The target is glycine cleavage system protein R from Methylicorpusculum.

Target sequence: MQLALTVLGKSRTAYIEQLLMAINQCKCAVLEIRATDLSGMTAGYLLVEGNWNHIAKLENIFENLEKQLKIQIYKSRQDKKGENPAGLPYMIEAMTIDQSDIMLNLIAFLSTHNIHIIEIKSSRYLDSYTQMPILSTKLIITIPSDQRLLQLREEFLDFCDNLNLDAILEPIKR

Starting binder sequence: FDFDDYDLPPAGRRRRRQMYRRFLQRMARKLQQKMERSSDGEEIERLAAIYRFVMRQIEELEELLEREQ

Computed backbone of the complex, before any changes:
Amino acid sequence: MQLALTVLGKSRTAYIEQLLMAINQCKCAVLEIRATDLSGMTAGYLLVEGNWNHIAKLENIFENLEKQLKIQIYKSRQDKKGENPAGLPYMIEAMTIDQSDIMLNLIAFLSTHNIHIIEIKSSRYLDSYTQMPILSTKLIITIPSDQRLLQLREEFLDFCDNLNLDAILEPIKR
Amino acid sequence: FDFDDYDLPPAGRRRRRQMYRRFLQRMARKLQQKMERSSDGEEIERLAAIYRFVMRQIEELEELLEREQ
């Protein structure tokens, strides 16, 4: 049985350690953890595994930790991972100058092709040398095994050309 | 730019370099357009220096891509 957690709280609280201590005390395992400091707030995602008794105990402890630490914990029990379509991992990298809204167009393209998105990482910054505003985007995706990969790649490249988007679509491992 | 968090096959690494070259070529064109629209000599000189830097980066990438063929 898996428990997915989304957590938000002040970074000064250092709440991640207390979550990990509770997970260990309940004889649960952390399968995945991601956390980011966003302007003094730490946002976290944790995927935890245990039997249903251990998960139930952990959920009760987390309700107390929410109040004690003044953090927000959203919990979702997850059954076995049979709902996600099997597929091959791919990476999209895209870079552009002074363009807005490419993300919505890119997500819509992926949705039209029934592509599952695992991760999105996007940042907007001024390039230190040219002082131009750059939007850098990376996605990790899962392409269904029944997709026609050559046709999909051609459609992706045409989509990118129409948007003047410098991008790649490549298989990855791990 | 650090995009090496994942294992790409050699063909994928080559296509990533080609993508980066196209991106730099787009930068060079935008710098050229800015110089053409400017009437400030100091601004033009700054932009020209940046343009030459970008062109050197493109040339280095092109040399790498030729060696990998």

All structures and effects on binding described here come from computation, not experiment.

## Trial 1: R15F and F53M

Binder Arg15, in helix 2, forms a salt bridge with target Glu170 near the like-charged Arg153, while binder Phe53, in helix 3, rests against target Tyr129. Under R15F and F53M, predicted affinity goes down, and the starting design remains the running best. Both new side chains keep contact with the original partners, but Phe15 cannot form the salt bridge. That loss is a plausible cause, although the substitutions are not separated here.

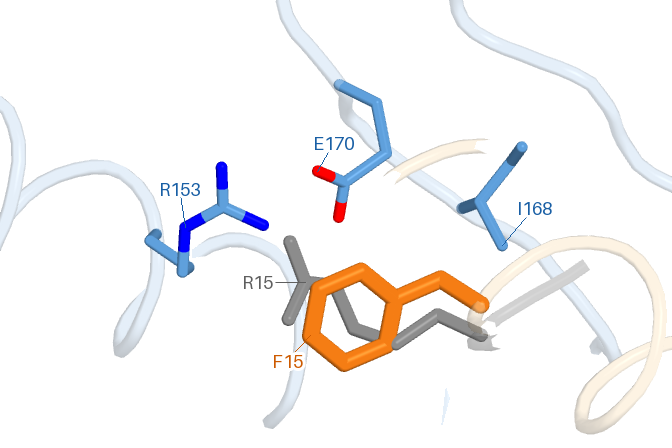
R15F with target Arg153, Ile168 and Glu170, showing the old side chain in gray, the new one in orange and target residues in blue. The close-ups each come from a single predicted structure, whose polar contacts are dashed; only those that persist from model to model count as bonds in the text.

## Trial 2: L8W and F23K

Binder Leu8, in a loop, touches target Met91, and binder Phe23, in helix 2, lies against target Met95, Thr96, Ile97, Ile134 and Asp166. When introduced together, L8W and F23K severely impair predicted binding and are discarded. No reliable bound structure emerges. A charged lysine may be ill suited to this largely nonpolar patch, but the bulky tryptophan could also be responsible.

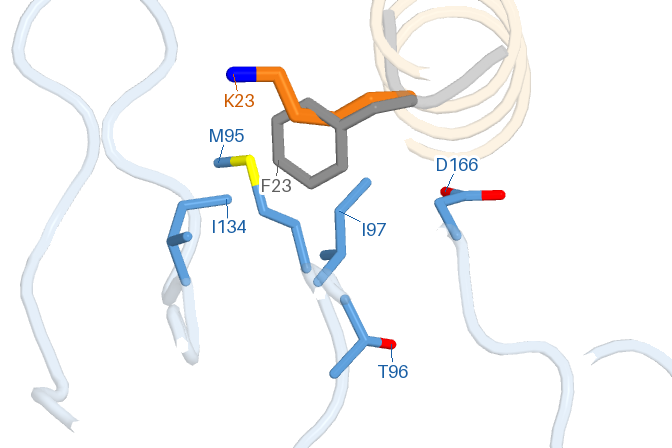
F23K with target Met95, Thr96, Ile97, Ile134 and Asp166.

## Trial 3: I50A

Binder Ile50, in helix 3, contacts Tyr129 and Thr130 in a target loop. I50A likely gives better binding, and the variant becomes the running best. Ala50 retains only the Thr130 contact, while binder Leu31 gains contact with target Thr130 and binder Lys34 with target Met132. The smaller side chain may let helix 2 settle against this region.

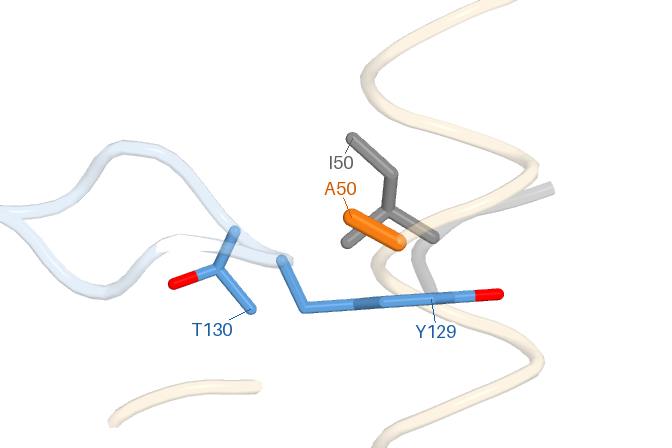
I50A with target Tyr129 and Thr130.

## Trial 4: D7L and P9T

Binder Asp7, in helix 1, makes a backbone-to-backbone hydrogen bond with target Lys173, and binder Pro9, in the following loop, rests on target Pro171. The variant with D7L and P9T outperforms the running best in the predictions, and both substitutions are carried forward.

Leu7 keeps the hydrogen bond and adds a nonpolar contact with target Ile172, whereas Thr9 only grazes Pro171. Binder Asp2 gains a salt bridge to target Lys138, and binder Asp4 and Leu8 gain contacts with target Met91 and Glu170, respectively. The N-terminal segment appears better seated, but neither substitution can be credited alone.

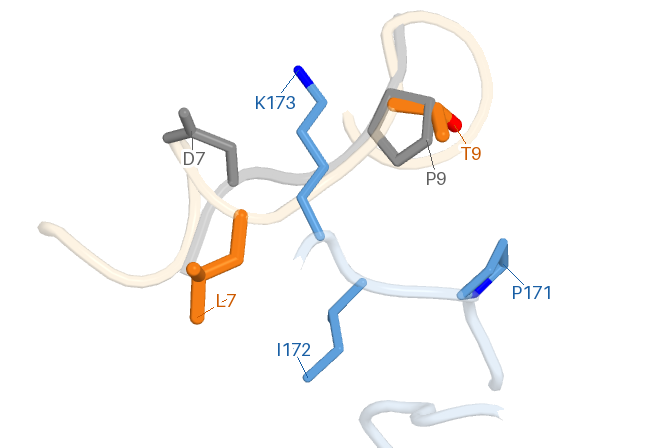
D7L and P9T with target Pro171, Ile172 and Lys173.

## Trial 5: M19F and R22P

In helix 2, binder Met19 lies across target Glu93, Met95, Asp166, Ala167 and Ile168, while binder Arg22 only brushes Asp166 and Ala167. If M19F and R22P are made, the binder is expected to bind much worse, so the pair is dropped. The complex cannot be modelled with confidence. Proline may disrupt the main binding helix, or a rigid ring may not fit where flexible methionine does.

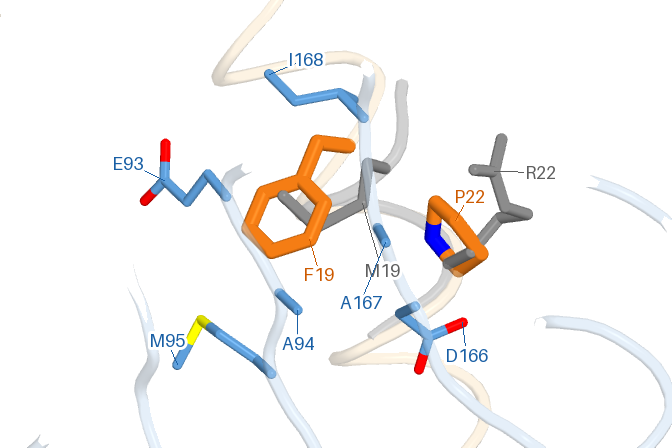
M19F and R22P with target Glu93, Met95, Asp166, Ala167 and Ile168.

## Trial 6: R46H and A50P

In helix 3, binder Arg46 makes marginal contact with target Gln131, and binder Ala50 touches target Thr130. The variant with R46H and A50P is predicted to roughly keep the affinity of the running best, which stays in place. His46 has no persistent target contact, and Pro50 touches both Tyr129 and Thr130. Since Ile50 also touched both, these contacts alone do not explain the preferences at position 50.

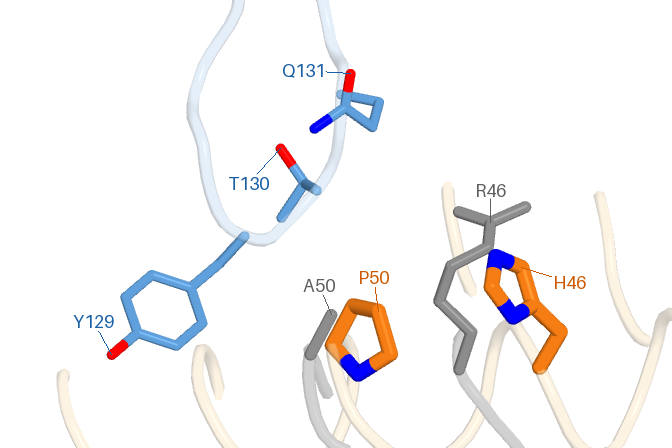
R46H and A50P with target Tyr129, Thr130 and Gln131.

## Trial 7: Y20F

In the running best, binder Tyr20 in helix 2 lies against target Glu93 and hydrogen-bonds to it. Under Y20F, computed affinity falls sharply, and tyrosine is retained.

Phe20 contacts target Glu93 and Met95 but lacks the hydroxyl, suggesting that the hydrogen bond is important. The binder's N-terminal segment also rearranges. It gains backbone hydrogen bonds to target Pro171 and Lys173, but binder Asp4 loses target Met91 and Lys138, and binder Leu7 loses target Ile172.

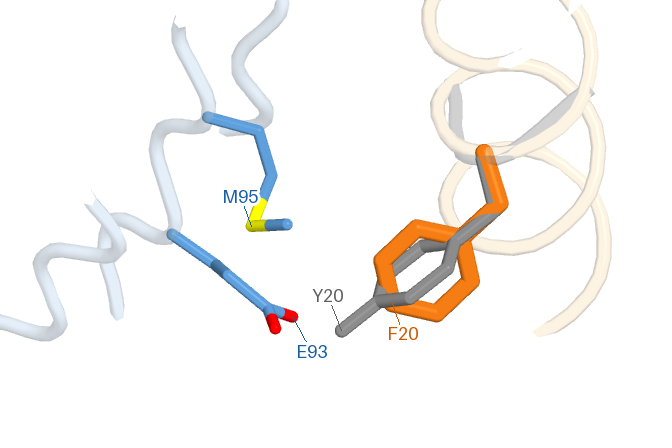
Y20F with target Glu93 and Met95.

## Trial 8: V54T

Binder Val54, in helix 3, only just reaches target Thr130. When introduced into this binder, V54T has essentially no effect on predicted binding and is not adopted. Thr54 makes the same glancing contact, consistent with a peripheral position that accepts a polar side chain of similar shape.

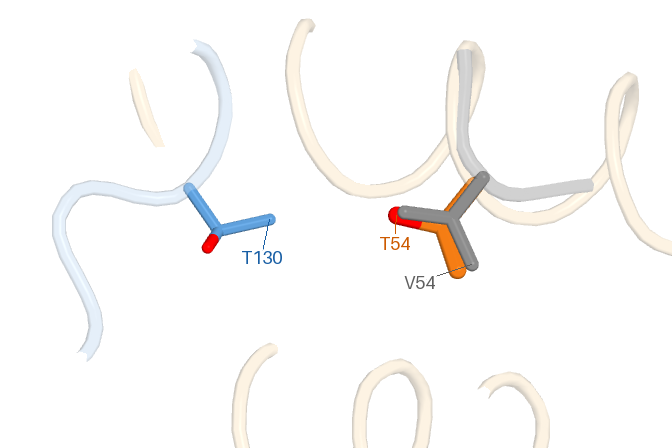
V54T with target Thr130.

## Trial 9: F23Y

Binder Phe23 sits against target Met95, Thr96, Ile97, Ile134 and Asp166. F23Y likely gives much worse binding and is set aside. Tyr23 keeps the methionine and isoleucine contacts but loses Thr96 and Asp166, while binder Arg26 moves against Asp166. The site appears to have little room for an added polar group, which also fits the result with lysine in trial 2.

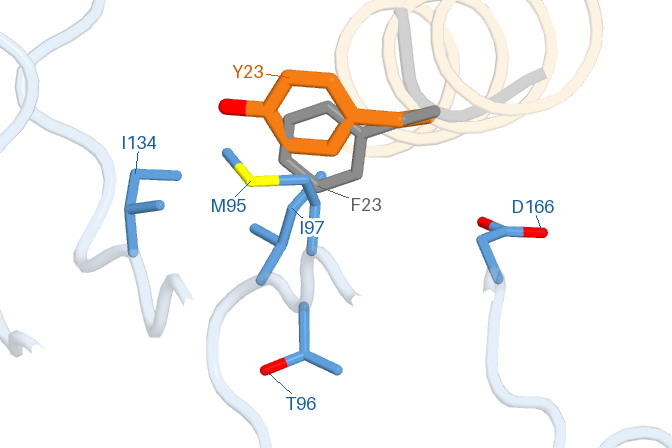
F23Y with target Met95, Thr96, Ile97, Ile134 and Asp166.

## Trial 10: F53E

Binder Phe53 rests against target Tyr129. In the predictions, F53E approximately matches the running best, which is unchanged. Glu53 still touches Tyr129, so an aromatic ring seems unnecessary here. This tolerance points toward R15F as the cause of the decline in trial 1, without proving it.

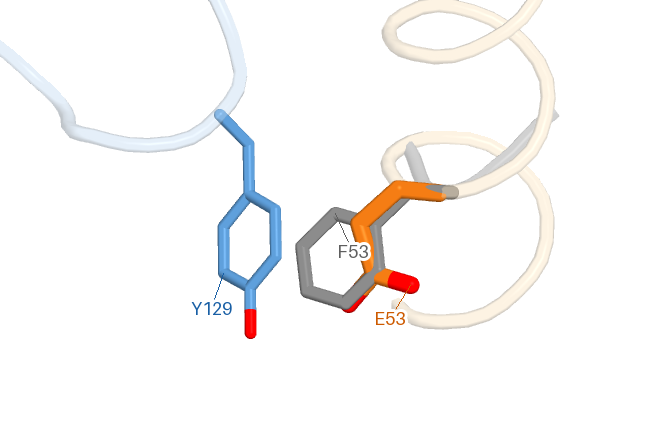
F53E with target Tyr129.

## Trial 11: R26D

Binder Arg26, in helix 2, contacts target Ile97 and forms a salt bridge with target Asp166. If R26D is made, the binder is expected to bind worse, so arginine stays.

Asp26 hardly reaches Ile97 and brings a negative charge to an acidic region. Binder Arg22 takes over the salt bridge, but binder Met19 loses target Met95 and binder Phe23 loses target Asp166. The replacement bridge apparently does not compensate for the looser packing.

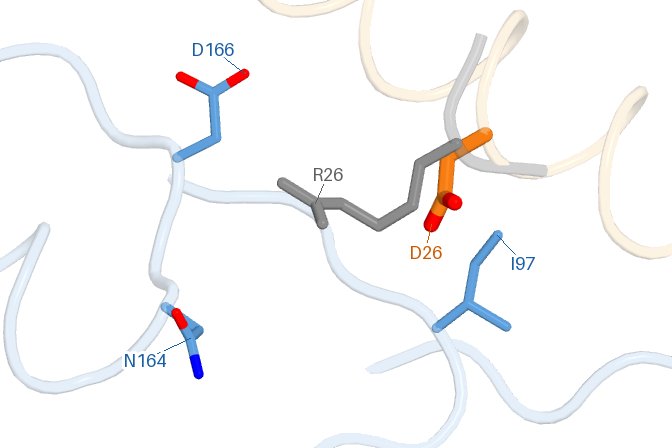
R26D with target Ile97, Asn164 and Asp166.

## Trial 12: R15G

Binder Arg15 lies along target Glu170 and pairs with its charge, close to target Arg153. The R15G variant is predicted to lose affinity and is not kept. Gly15 has only a faint contact with target Ile168, and binder Leu8 also loses Glu170. Together with trial 1, this suggests that the salt bridge outweighs any repulsion from Arg153, although glycine may also destabilize the helix.

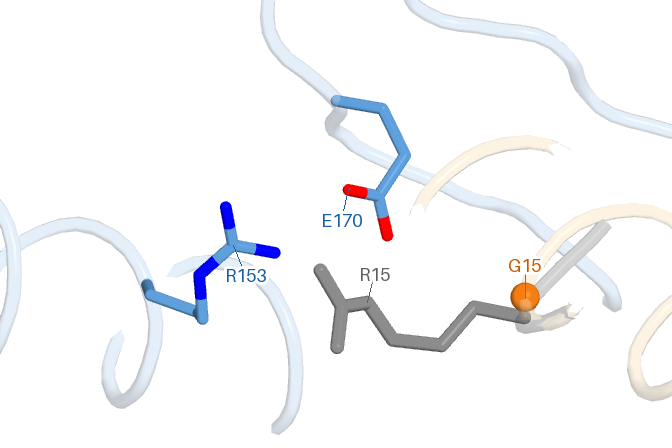
R15G with target Arg153 and Glu170.

## Trial 13: K30G

Binder Lys30, in helix 2, contacts target Ile97 and Met132. Under K30G, modelled affinity goes down, and lysine is retained. Gly30 loses Ile97 and scarcely meets Met132. The hydrocarbon portion of lysine probably covers these nonpolar residues, and the low helix propensity of glycine may add to the cost.

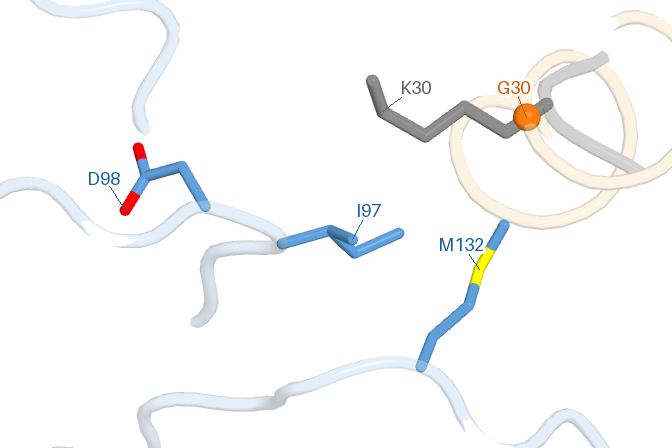
K30G with target Ile97, Asp98 and Met132.

## Trial 14: Y20F and A50L

Binder Tyr20 hydrogen-bonds to target Glu93, and binder Ala50 touches target Thr130. When introduced together, Y20F and A50L greatly impair predicted binding and are discarded.

Phe20 now contacts target Met95 instead of Glu93, and Leu50 contacts target Tyr129 instead of Thr130. Binder Asp2 loses its salt bridge to target Lys138, and binder Asp4 loses target Met91. Y20F alone produces a large decline in trial 7, so it could account for this one, and the effect of A50L is unresolved.

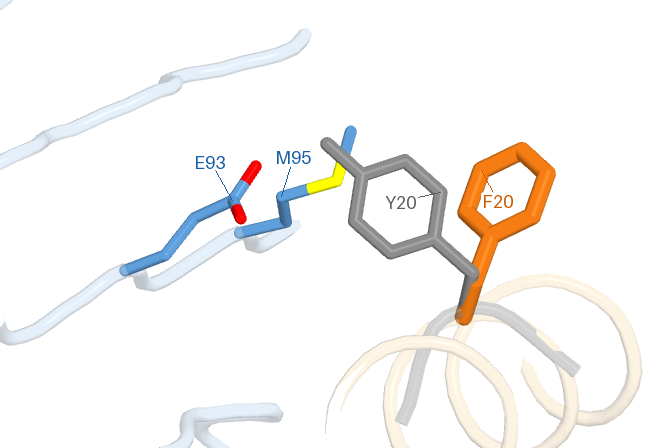
Y20F with target Glu93 and Met95.

## Trial 15: R26Q and R46E

Binder Arg26 engages target Ile97 and Asp166, while binder Arg46 skims target Gln131. R26Q with R46E likely gives worse binding, and the running best stands.

Gln26 keeps the Ile97 contact but loses the salt bridge, and Glu46 makes no consistent target contact. As in trial 11, binder Arg22 pairs with target Asp166, while binder Met19 and Phe23 lose target Met95 and Asp166, respectively. Binder Arg15 also moves away from target Arg153. The recurring pattern implicates the loss of Arg26, though R46E may contribute.

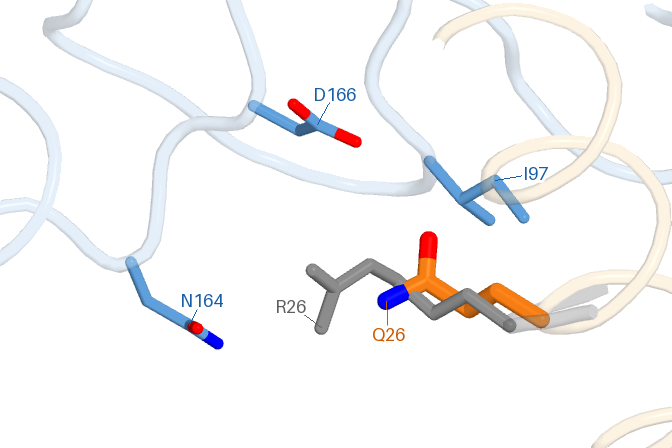
R26Q with target Ile97, Asn164 and Asp166.

## Final design

The best design overall comes from trial 4 and carries D7L, P9T and I50A. It has a confidently modelled interface and is predicted to bind much better than the starting design.

Final binder sequence: FDFDDYLLTPAGRRRRRQMYRRFLQRMARKLQQKMERSSDGEEIERLAAAYRFVMRQIEELEELLEREQ

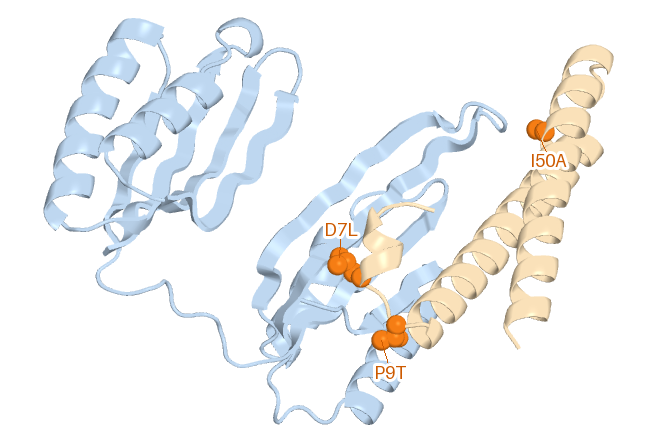
The final complex, with the target in pale blue, the binder in pale orange and side chains that differ from the start as orange spheres.

## What the target wants

The predictions favor an interface carried by binder helix 2. Phe23 supplies a nonpolar ring for the target patch around Met95, Ile97 and Ile134, and Tyr20 supplies a hydroxyl for target Glu93. Arginines at binder positions 15 and 26 pair with target Glu170 and Asp166, and a long side chain at position 30 covers target Ile97 and Met132. Binder Arg16, Met19 and Met27 also make extensive contacts, but none is varied alone.

At the edges, the predictions favor binder Leu7 together with Thr9 near target Pro171 to Lys173, and alanine over isoleucine at position 50 beside target Thr130. Binder positions 46, 53 and 54 appear more tolerant. Changes to avoid are adding polarity at position 23, removing the hydroxyl at 20, giving up the positive charge at 15 or 26, and placing glycine at 15 or 30. Proline within helix 2 is also suspect, although it is tried only alongside another substitution.